Engineer: The target is an AbrB/MazE/SpoVT family DNA-binding domain-containing protein from Candidatus Bathyarchaeota archaeon, and the binder is a 65-residue minibinder. Here are the starting sequences.

Target: MPMLRDEKFLARLQRGNRIQVPVLIMWKHKLNAGEVLRVRVWSSEAHTGESFYVRLSKDGRFRVPKIVVEELELEPGTVLGCTLYSETAEGE
Starting binder: SYSYFNYKDKDLIIIEKVNSYVYKKQYKKALKYIEKVLKQGVENPSLKSNLLEMRSRVKELIKQQ

Predicted starting complex, target first:
Amino acid sequence: MPMLRDEKFLARLQRGNRIQVPVLIMWKHKLNAGEVLRVRVWSSEAHTGESFYVRLSKDGRFRVPKIVVEELELEPGTVLGCTLYSETAEGE
Amino acid sequence: SYSYFNYKDKDLIIIEKVNSYVYKKQYKKALKYIEKVLKQGVENPSLKSNLLEMRSRVKELIKQQ
Repeated sequence: MPMLRDEKFLARLQRGNRIQVPVLIMWKHKLNAGEVLRVRVWSSEAHTGESFYVRLSKDGRFRVPKIVVEELELEPGTVLGCTLYSETAEGE
Repeated sequence: SYSYFNYKDKDLIIIEKVNSYVYKKQYKKALKYIEKVLKQGVENPSLKSNLLEMRSRVKELIKQQ
């Protein structure tokens, strides 16, 4: 049974190009460290988004790939729209 | 998608603080902060709904300590 559907949130890009998954989402979907998720980040300034796969760290963060950071012209402090999908989500 | 939460910067700062307390397992601090924000009033309905649910879950975590 898939545990995660499209979950949307805003997040500030942190140093090291990391994004913190909100704790409420982690609880709601019982997400754990080491879990692989498909993520889409959206930039209002670039008027577009990119999808990629991430592995959650122990503190519920994931890293935005460098090429995505460059493509969307992201910097630490930038607020992004984020959508999480499970690896086996029904919305695949 | 930004419109999904319709958060302003002040709203995001509140969520970031709650998240930080919870990830550090500082549940009593998280609860105190959530209740302070709710008492002051929350204009954004999505933020209010999330804070109410976070409050409930934090209370459960405190009880389990």

How does the starting design sit?

Analyst: Three parts of the binder touch the target in the model. Its N-terminal loop lies along a target strand, with Tyr4 and Phe5 against target Lys8 and Tyr7 against target Leu10. Binder helix 1 follows: Asp9 and Glu16 form salt bridges with target Arg12, Leu12 packs against target Leu10 and Val79, Asn19 hydrogen-bonds to the backbone of target Val23, Val22 meets target Val23 and Trp27, and Tyr23 rests on target Gln20 and Asp59. Binder helix 3 covers the target's short helix, with Asn50, Glu53 and Met54 on target Leu24, and Arg57 and Leu61 on target Trp27.

Nothing here comes from a binding experiment: the structures and the outcomes are all computed.

Engineer: Start with a double substitution, Val22→Thr on helix 1 and Arg57→Phe on helix 3. Assuming the variant were built, would it beat the incumbent at binding the target?

Analyst: Probably not; it is predicted to fall far short, so the starting design remains the incumbent. Val22 and Arg57 both pack on target Trp27, and with both changed the model finds no reliable placement. One possible reason is that Thr puts a polar group on a greasy contact while Phe removes a positive charge beside an aromatic ring. The pair can't be split here.

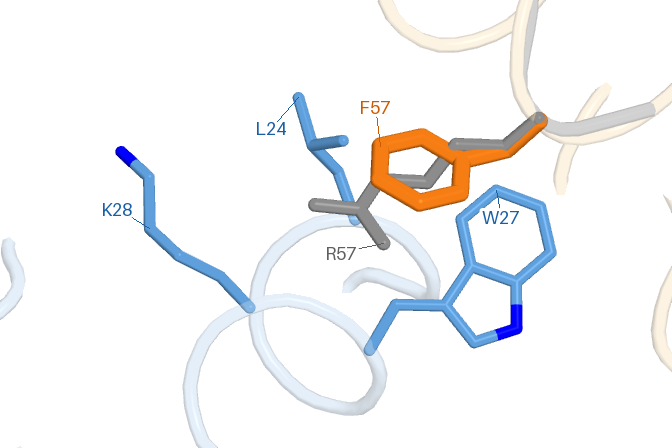
Arg57→Phe, with the variant laid onto the earlier design's pose: old side chain gray, new one orange, target Leu24, Trp27 and Lys28 blue. Dashes in these pictures mark polar contacts in a single prediction; the description keeps to bonds found in a majority of the models.

Engineer: Next, Tyr7→Met in the N-terminal loop. Does it make the binder–target association less stable?

Analyst: No, the predicted stability is about the same, and the incumbent stays. Tyr7 packs on target Leu10, and Met7 does too. Both side chains are large enough and greasy enough to cover a leucine, which probably explains the tie.

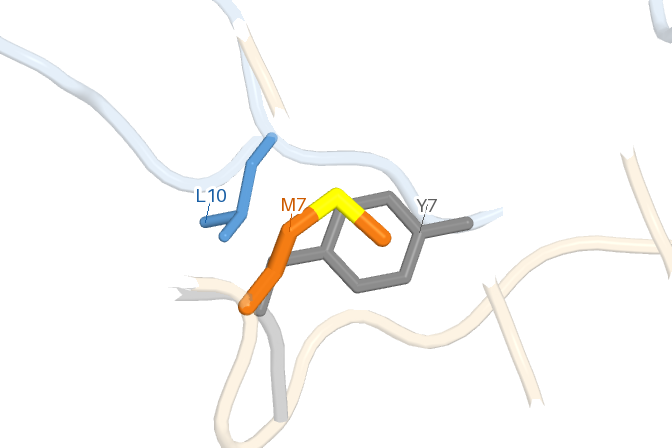
Tyr7→Met beside target Leu10.

Engineer: Tyr2→Leu, near the start of the same loop. How would you characterise its impact on the bound state?

Analyst: The bound state is predicted to be stabilised, and this variant becomes the incumbent. Tyr2 has no lasting contact with the target; Leu2 makes only a slight one, with target Lys8. That is too little to account for the gain, so the cause stays open.

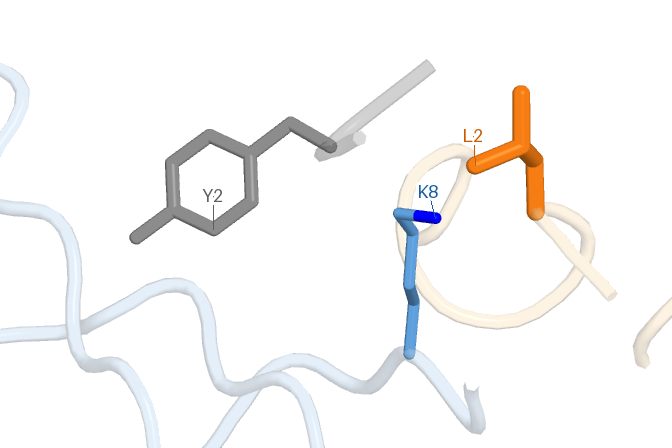
Tyr2→Leu near target Lys8, with the old binder laid onto the new pose.

Engineer: On that new incumbent, Leu61→Met in helix 3. Is the variant an improvement for binding the target?

Analyst: No, it's predicted to be on par, so it isn't carried forward. Leu61 packs on target Trp27 and Met61 keeps that contact, while binder Met54 also picks up target Val23. Swapping one flexible, nonpolar side chain for another probably changes little against a broad aromatic ring.

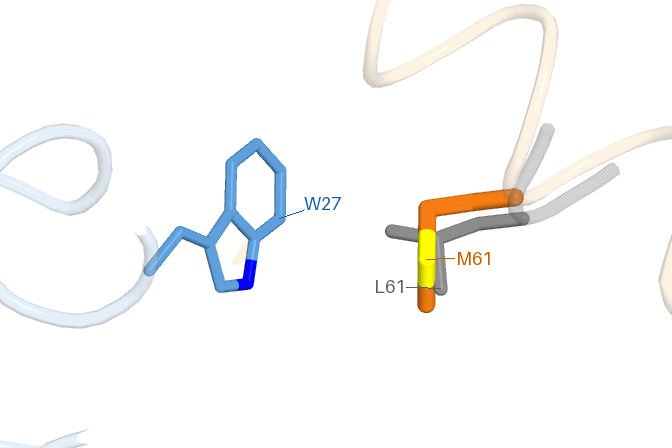
Leu61→Met against target Trp27.

Engineer: Glu16→Leu, in the middle of helix 1. If it were adopted, would it be worth keeping for binding purposes?

Analyst: No, predicted binding declines sharply with it, and the incumbent holds. Glu16 packs on target Arg12 and forms a salt bridge with it. With Leu16 the model no longer settles on a pose. Leucine has no charge to pair with the arginine, which is the likely problem.

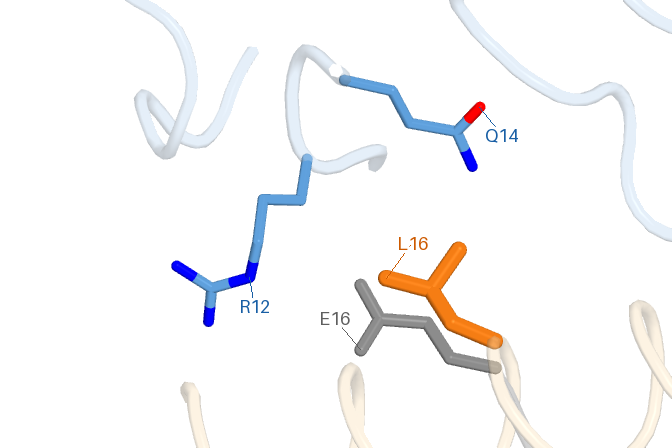
Glu16→Leu near target Arg12 and Gln14.

Engineer: Val58→Ile in helix 3. Assuming the variant were built, would it beat the incumbent?

Analyst: Probably not; the two are predicted to be even, and the incumbent stays. Val58 only grazes target Trp27, and Ile58 does the same. Binder Arg57 gains a contact with target Leu24, without a visible benefit. One extra methylene at the rim probably matters little.

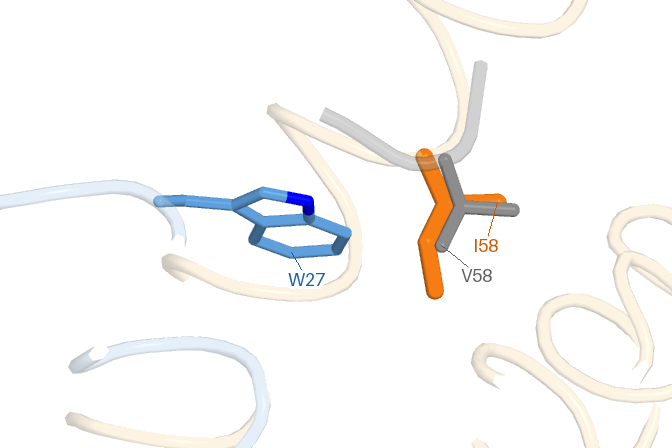
Val58→Ile near target Trp27.

Engineer: Asn19→Val, on helix 1. Does it make the association less stable?

Analyst: Yes, much less stable by prediction, so the incumbent is unchanged. Asn19 packs on target Pro22, and its side chain hydrogen-bonds to the backbone of target Val23. Val19 leaves the model without a dependable pose. Valine's side chain can't hydrogen-bond, so that link is probably missed.

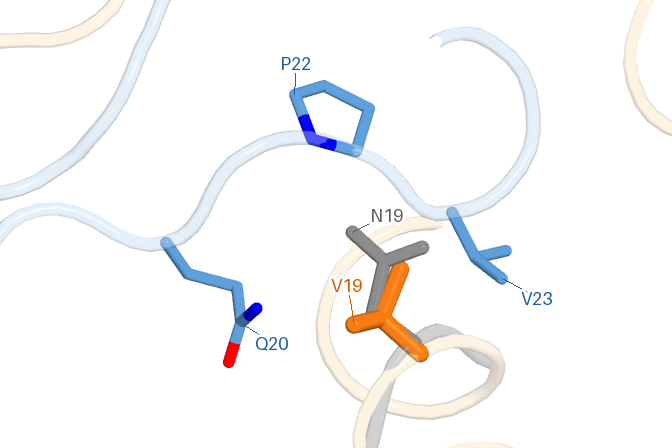
Asn19→Val near target Gln20, Pro22 and Val23, with the variant laid onto the earlier design's pose.

Engineer: Two substitutions on helix 3: Glu53→Tyr and Leu61→Gln. How would you characterise their impact on the bound state?

Analyst: The bound state is predicted to be strongly destabilised, and the incumbent stays. Tyr53 still packs on target Leu24, as Glu53 does, and Met54 gains target Val23. Gln61, however, loses Leu61's contact with target Trp27. A polar side chain probably suits that ring poorly, though the pair doesn't show how much each substitution contributes.

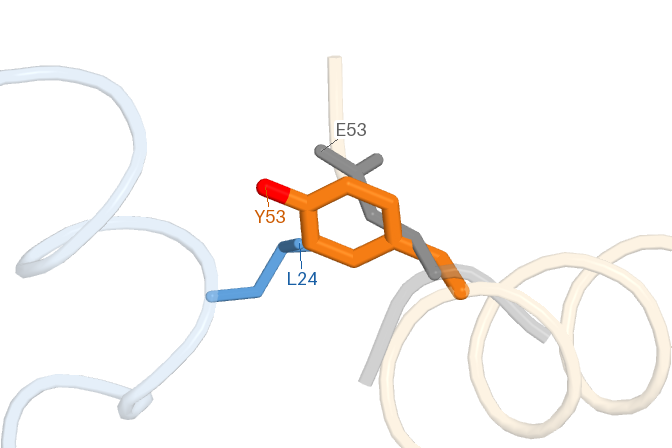
Glu53→Tyr against target Leu24.

Engineer: Arg57→Met by itself. Is the variant an improvement over the incumbent?

Analyst: No, it's predicted to be a large step backward, and the incumbent stays. Arg57 packs on target Trp27; with Met57 the modelled pose can't be trusted. Met is long and flexible like Arg but uncharged, so the positive charge beside the aromatic ring may be what counts.

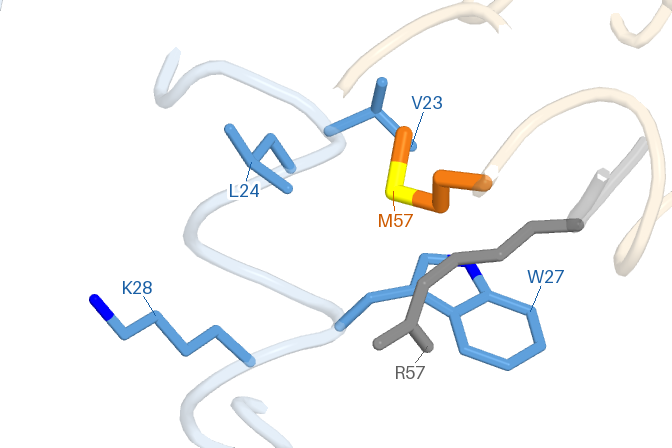
Arg57→Met near target Val23, Leu24, Trp27 and Lys28.

Engineer: Phe5→Glu in the N-terminal loop. If adopted, would it be worth keeping?

Analyst: Not especially; predicted binding barely changes, and the incumbent is retained. Phe5 packs on target Lys8, Phe9, Leu10 and Gly81, whereas Glu5 holds no lasting contact. Losing so much at no cost suggests Phe5's contacts contribute little.

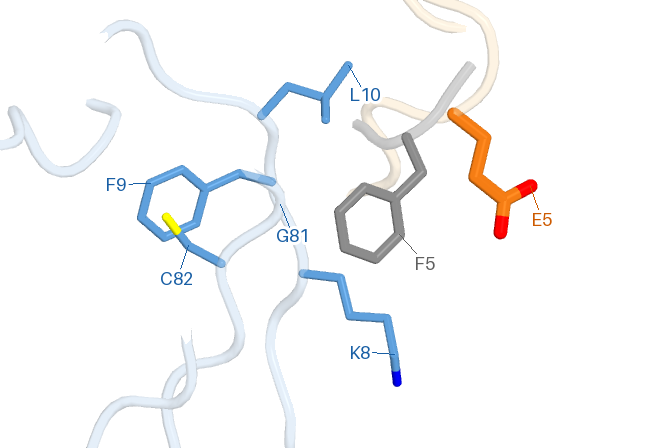
Phe5→Glu near target Lys8, Phe9, Leu10, Gly81 and Cys82.

Engineer: Tyr4→Phe in the loop together with Glu16→Ile on helix 1. Assuming the variant were built, would it beat the incumbent?

Analyst: Probably not; it is predicted to fall far short, and the incumbent stands. Tyr4 packs on target Lys8, Phe9 and Pro22, and Glu16 holds its salt bridge with target Arg12. The model can't place the double variant with confidence. Ile16, like Leu16 before it, has no charge for the arginine, a likely factor; the effect of Phe4 can't be separated.

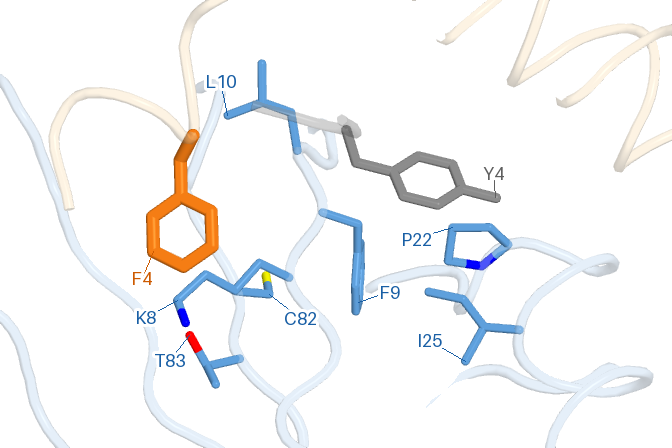
Tyr4→Phe near target Lys8, Phe9, Pro22 and neighbouring residues, with the variant laid onto the earlier design's pose.

Engineer: Met54→Asp, on helix 3. Does it make the association less stable?

Analyst: Yes, far less stable by prediction, so the incumbent stays. Met54 packs on target Leu24, and with Asp54 no trustworthy pose emerges. A short, charged side chain is probably a poor partner for a leucine.

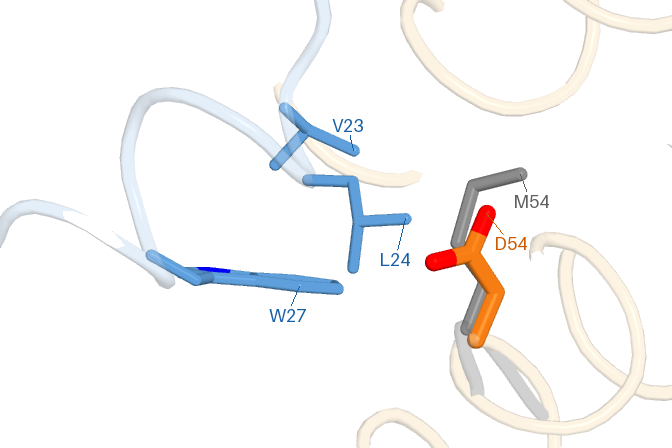
Met54→Asp near target Val23, Leu24 and Trp27, with the variant laid onto the earlier design's pose.

Engineer: Glu53→Met, one position earlier. How would you characterise its impact on the bound state?

Analyst: The bound state is predicted to be destabilised, plainly but not drastically, and the incumbent stays. Met53 packs on target Leu24 just as Glu53 does. Binder Phe5 loses target Phe9, but Phe5 looked dispensable earlier, so the contacts don't really explain the drop.

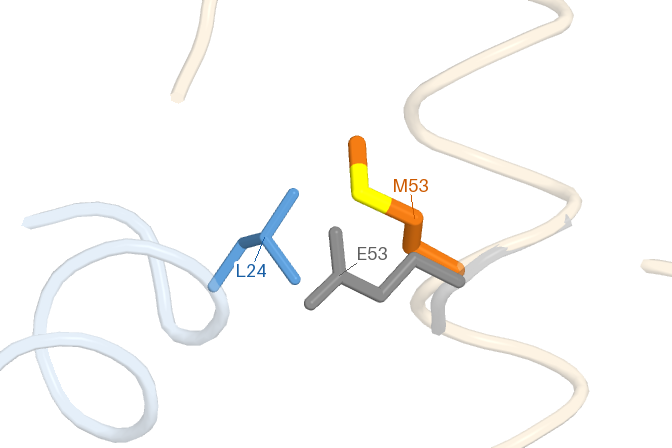
Glu53→Met against target Leu24.

Engineer: Asn19→Met on helix 1. Is the variant an improvement over the incumbent?

Analyst: No, it's predicted to be a large step backward, and the incumbent remains. Asn19's contact with target Pro22 and its hydrogen bond to the backbone of target Val23 have no reliable replacement in the model. Like valine, methionine brings a nonpolar side chain where a hydrogen-bonding one seems to be needed.

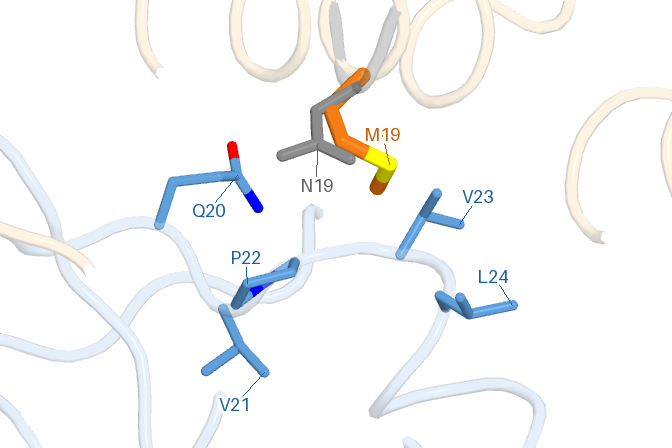
Asn19→Met near target Gln20, Pro22, Val23 and neighbouring residues, with the variant laid onto the earlier design's pose.

Engineer: Ile13→Asp, also on helix 1. If adopted, would it be worth keeping?

Analyst: No, predicted binding declines with it, and the incumbent stays. Ile13 barely meets target Arg12, while Asp13 forms a salt bridge with it. Tyr7 and Leu12 gain contacts too, and Asp9's backbone hydrogen-bonds to Arg12. The interface looks richer yet ranks worse, and the contacts don't say why.

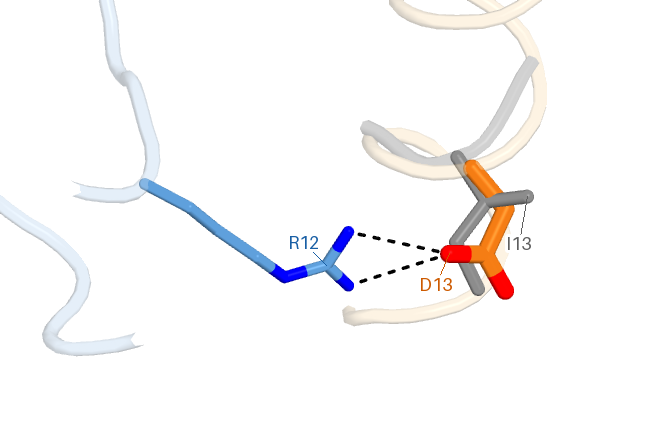
Ile13→Asp beside target Arg12.

Engineer: Val22→Met on helix 1. Assuming the variant were built, would it beat the incumbent?

Analyst: Probably not; it is predicted to fall far short, and the incumbent holds. Met22 still packs on target Val23 and Trp27, as Val22 does, and Met54 adds target Val23 while Phe5 loses target Phe9. The contact list doesn't explain so large a drop; the longer side chain may simply fit badly.

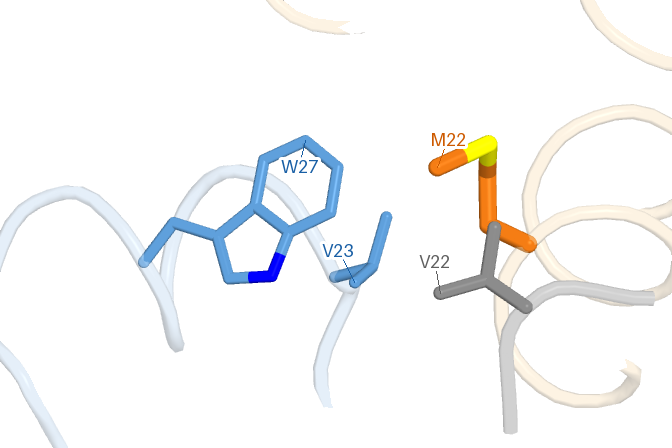
Val22→Met against target Val23 and Trp27.

Engineer: Asn19→Ser on helix 1. Does it make the association less stable?

Analyst: No, the association is predicted to become more stable, and this variant is the new incumbent. Ser19 keeps the side-chain hydrogen bond to the backbone of target Val23 and packs on Val23 instead of Pro22. Leu12 and Ile13 gain target Arg12, and Ile15 gains Pro22; against that, Asp9 loses its salt bridge and Leu61 its contact with Trp27. A small side chain that still hydrogen-bonds probably suits this spot.

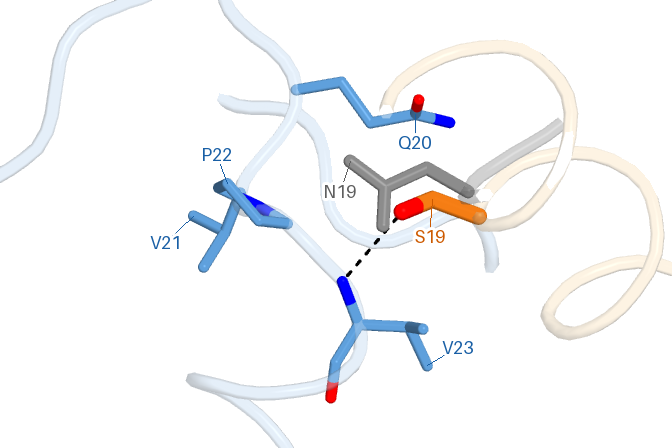
Asn19→Ser near target Gln20, Val21, Pro22 and Val23.

Engineer: On the Ser19 incumbent, Ser3→Lys in the loop and Asn50→Asp on helix 3. How would you characterise their impact on the bound state?

Analyst: The bound state is predicted to be stabilised, and the pair is carried forward. Ser3 barely meets target Leu10; Lys3 packs on target Phe9 and makes backbone-to-backbone hydrogen bonds with Lys8 and Leu10. Asp50 keeps Asn50's contact with target Leu24. Leu2 now packs on Lys8, Phe9 and Leu10, while Phe5 leaves all three. The loop's new backbone bonds may help, but neither substitution can be credited alone.

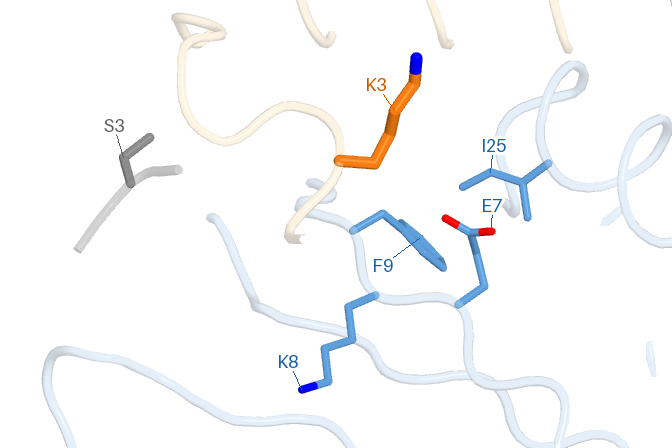
Ser3→Lys near target Glu7, Lys8, Phe9 and Ile25, with the old binder laid onto the new pose.

Engineer: Now Lys3→Ser, which restores the original loop residue, with Ser19→Asp on helix 1. Is the variant an improvement over the incumbent?

Analyst: No, it's predicted to be a step backward, so the incumbent stays. Ser3 loses the backbone hydrogen bonds and the Phe9 contact, and Leu2 lets go of Phe9 and Leu10. Asp19 still hydrogen-bonds to the backbone of target Val23, and Asp9 regains its salt bridge with Arg12. The weakened loop is a plausible cause, but the added charge at position 19 can't be ruled out.

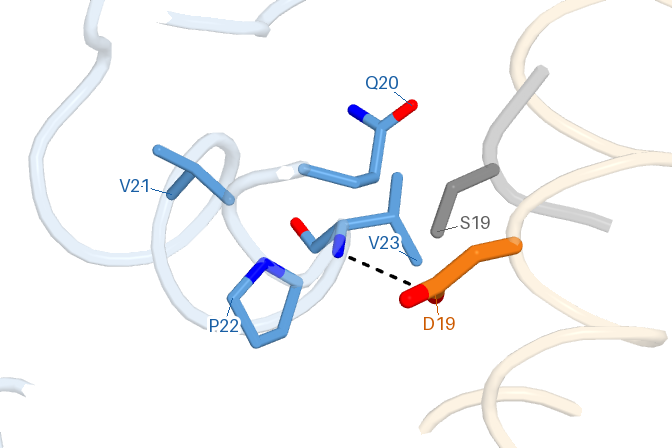
Ser19→Asp near target Gln20, Val21, Pro22 and Val23.

Engineer: Which design is the overall best, then?

Analyst: The incumbent carrying Tyr2→Leu, Ser3→Lys, Asn19→Ser and Asn50→Asp. It is predicted to be far better than the starting design, with a confident modelled interface.

Final binder: SLKYFNYKDKDLIIIEKVSSYVYKKQYKKALKYIEKVLKQGVENPSLKSDLLEMRSRVKELIKQQ

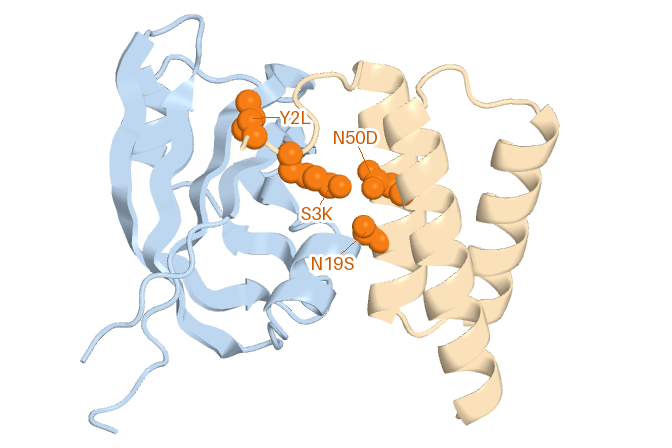
The whole final complex, target pale blue and binder pale orange, with the side chains that differ from the start as orange spheres.

Engineer: What does this target want from a binder?

Analyst: On helix 1, the predictions favor a negative charge at position 16 to pair with target Arg12; uncharged Leu fails there, and Ile fails in a pair. Position 19 favors a small side chain that hydrogen-bonds to the backbone of target Val23, so avoid Val and Met. Keep Val22 against Val23 and Trp27, since Met does badly and Thr fails in a pair.

On helix 3, position 54 wants a nonpolar side chain over Leu24, not Asp. Arg57 suits Trp27 better than Met does. Position 61 accepts Leu or Met, while Gln is suspect but tested only in a pair. Glu53 is best left alone, for reasons the contacts don't reveal.

In the loop, Leu2 is favored, and Lys3 looks useful alongside Asp50, though their shares are unknown. Positions 5 and 7 tolerate change. Finally, Ile13→Asp is a caution: an extra salt bridge doesn't guarantee better predicted binding.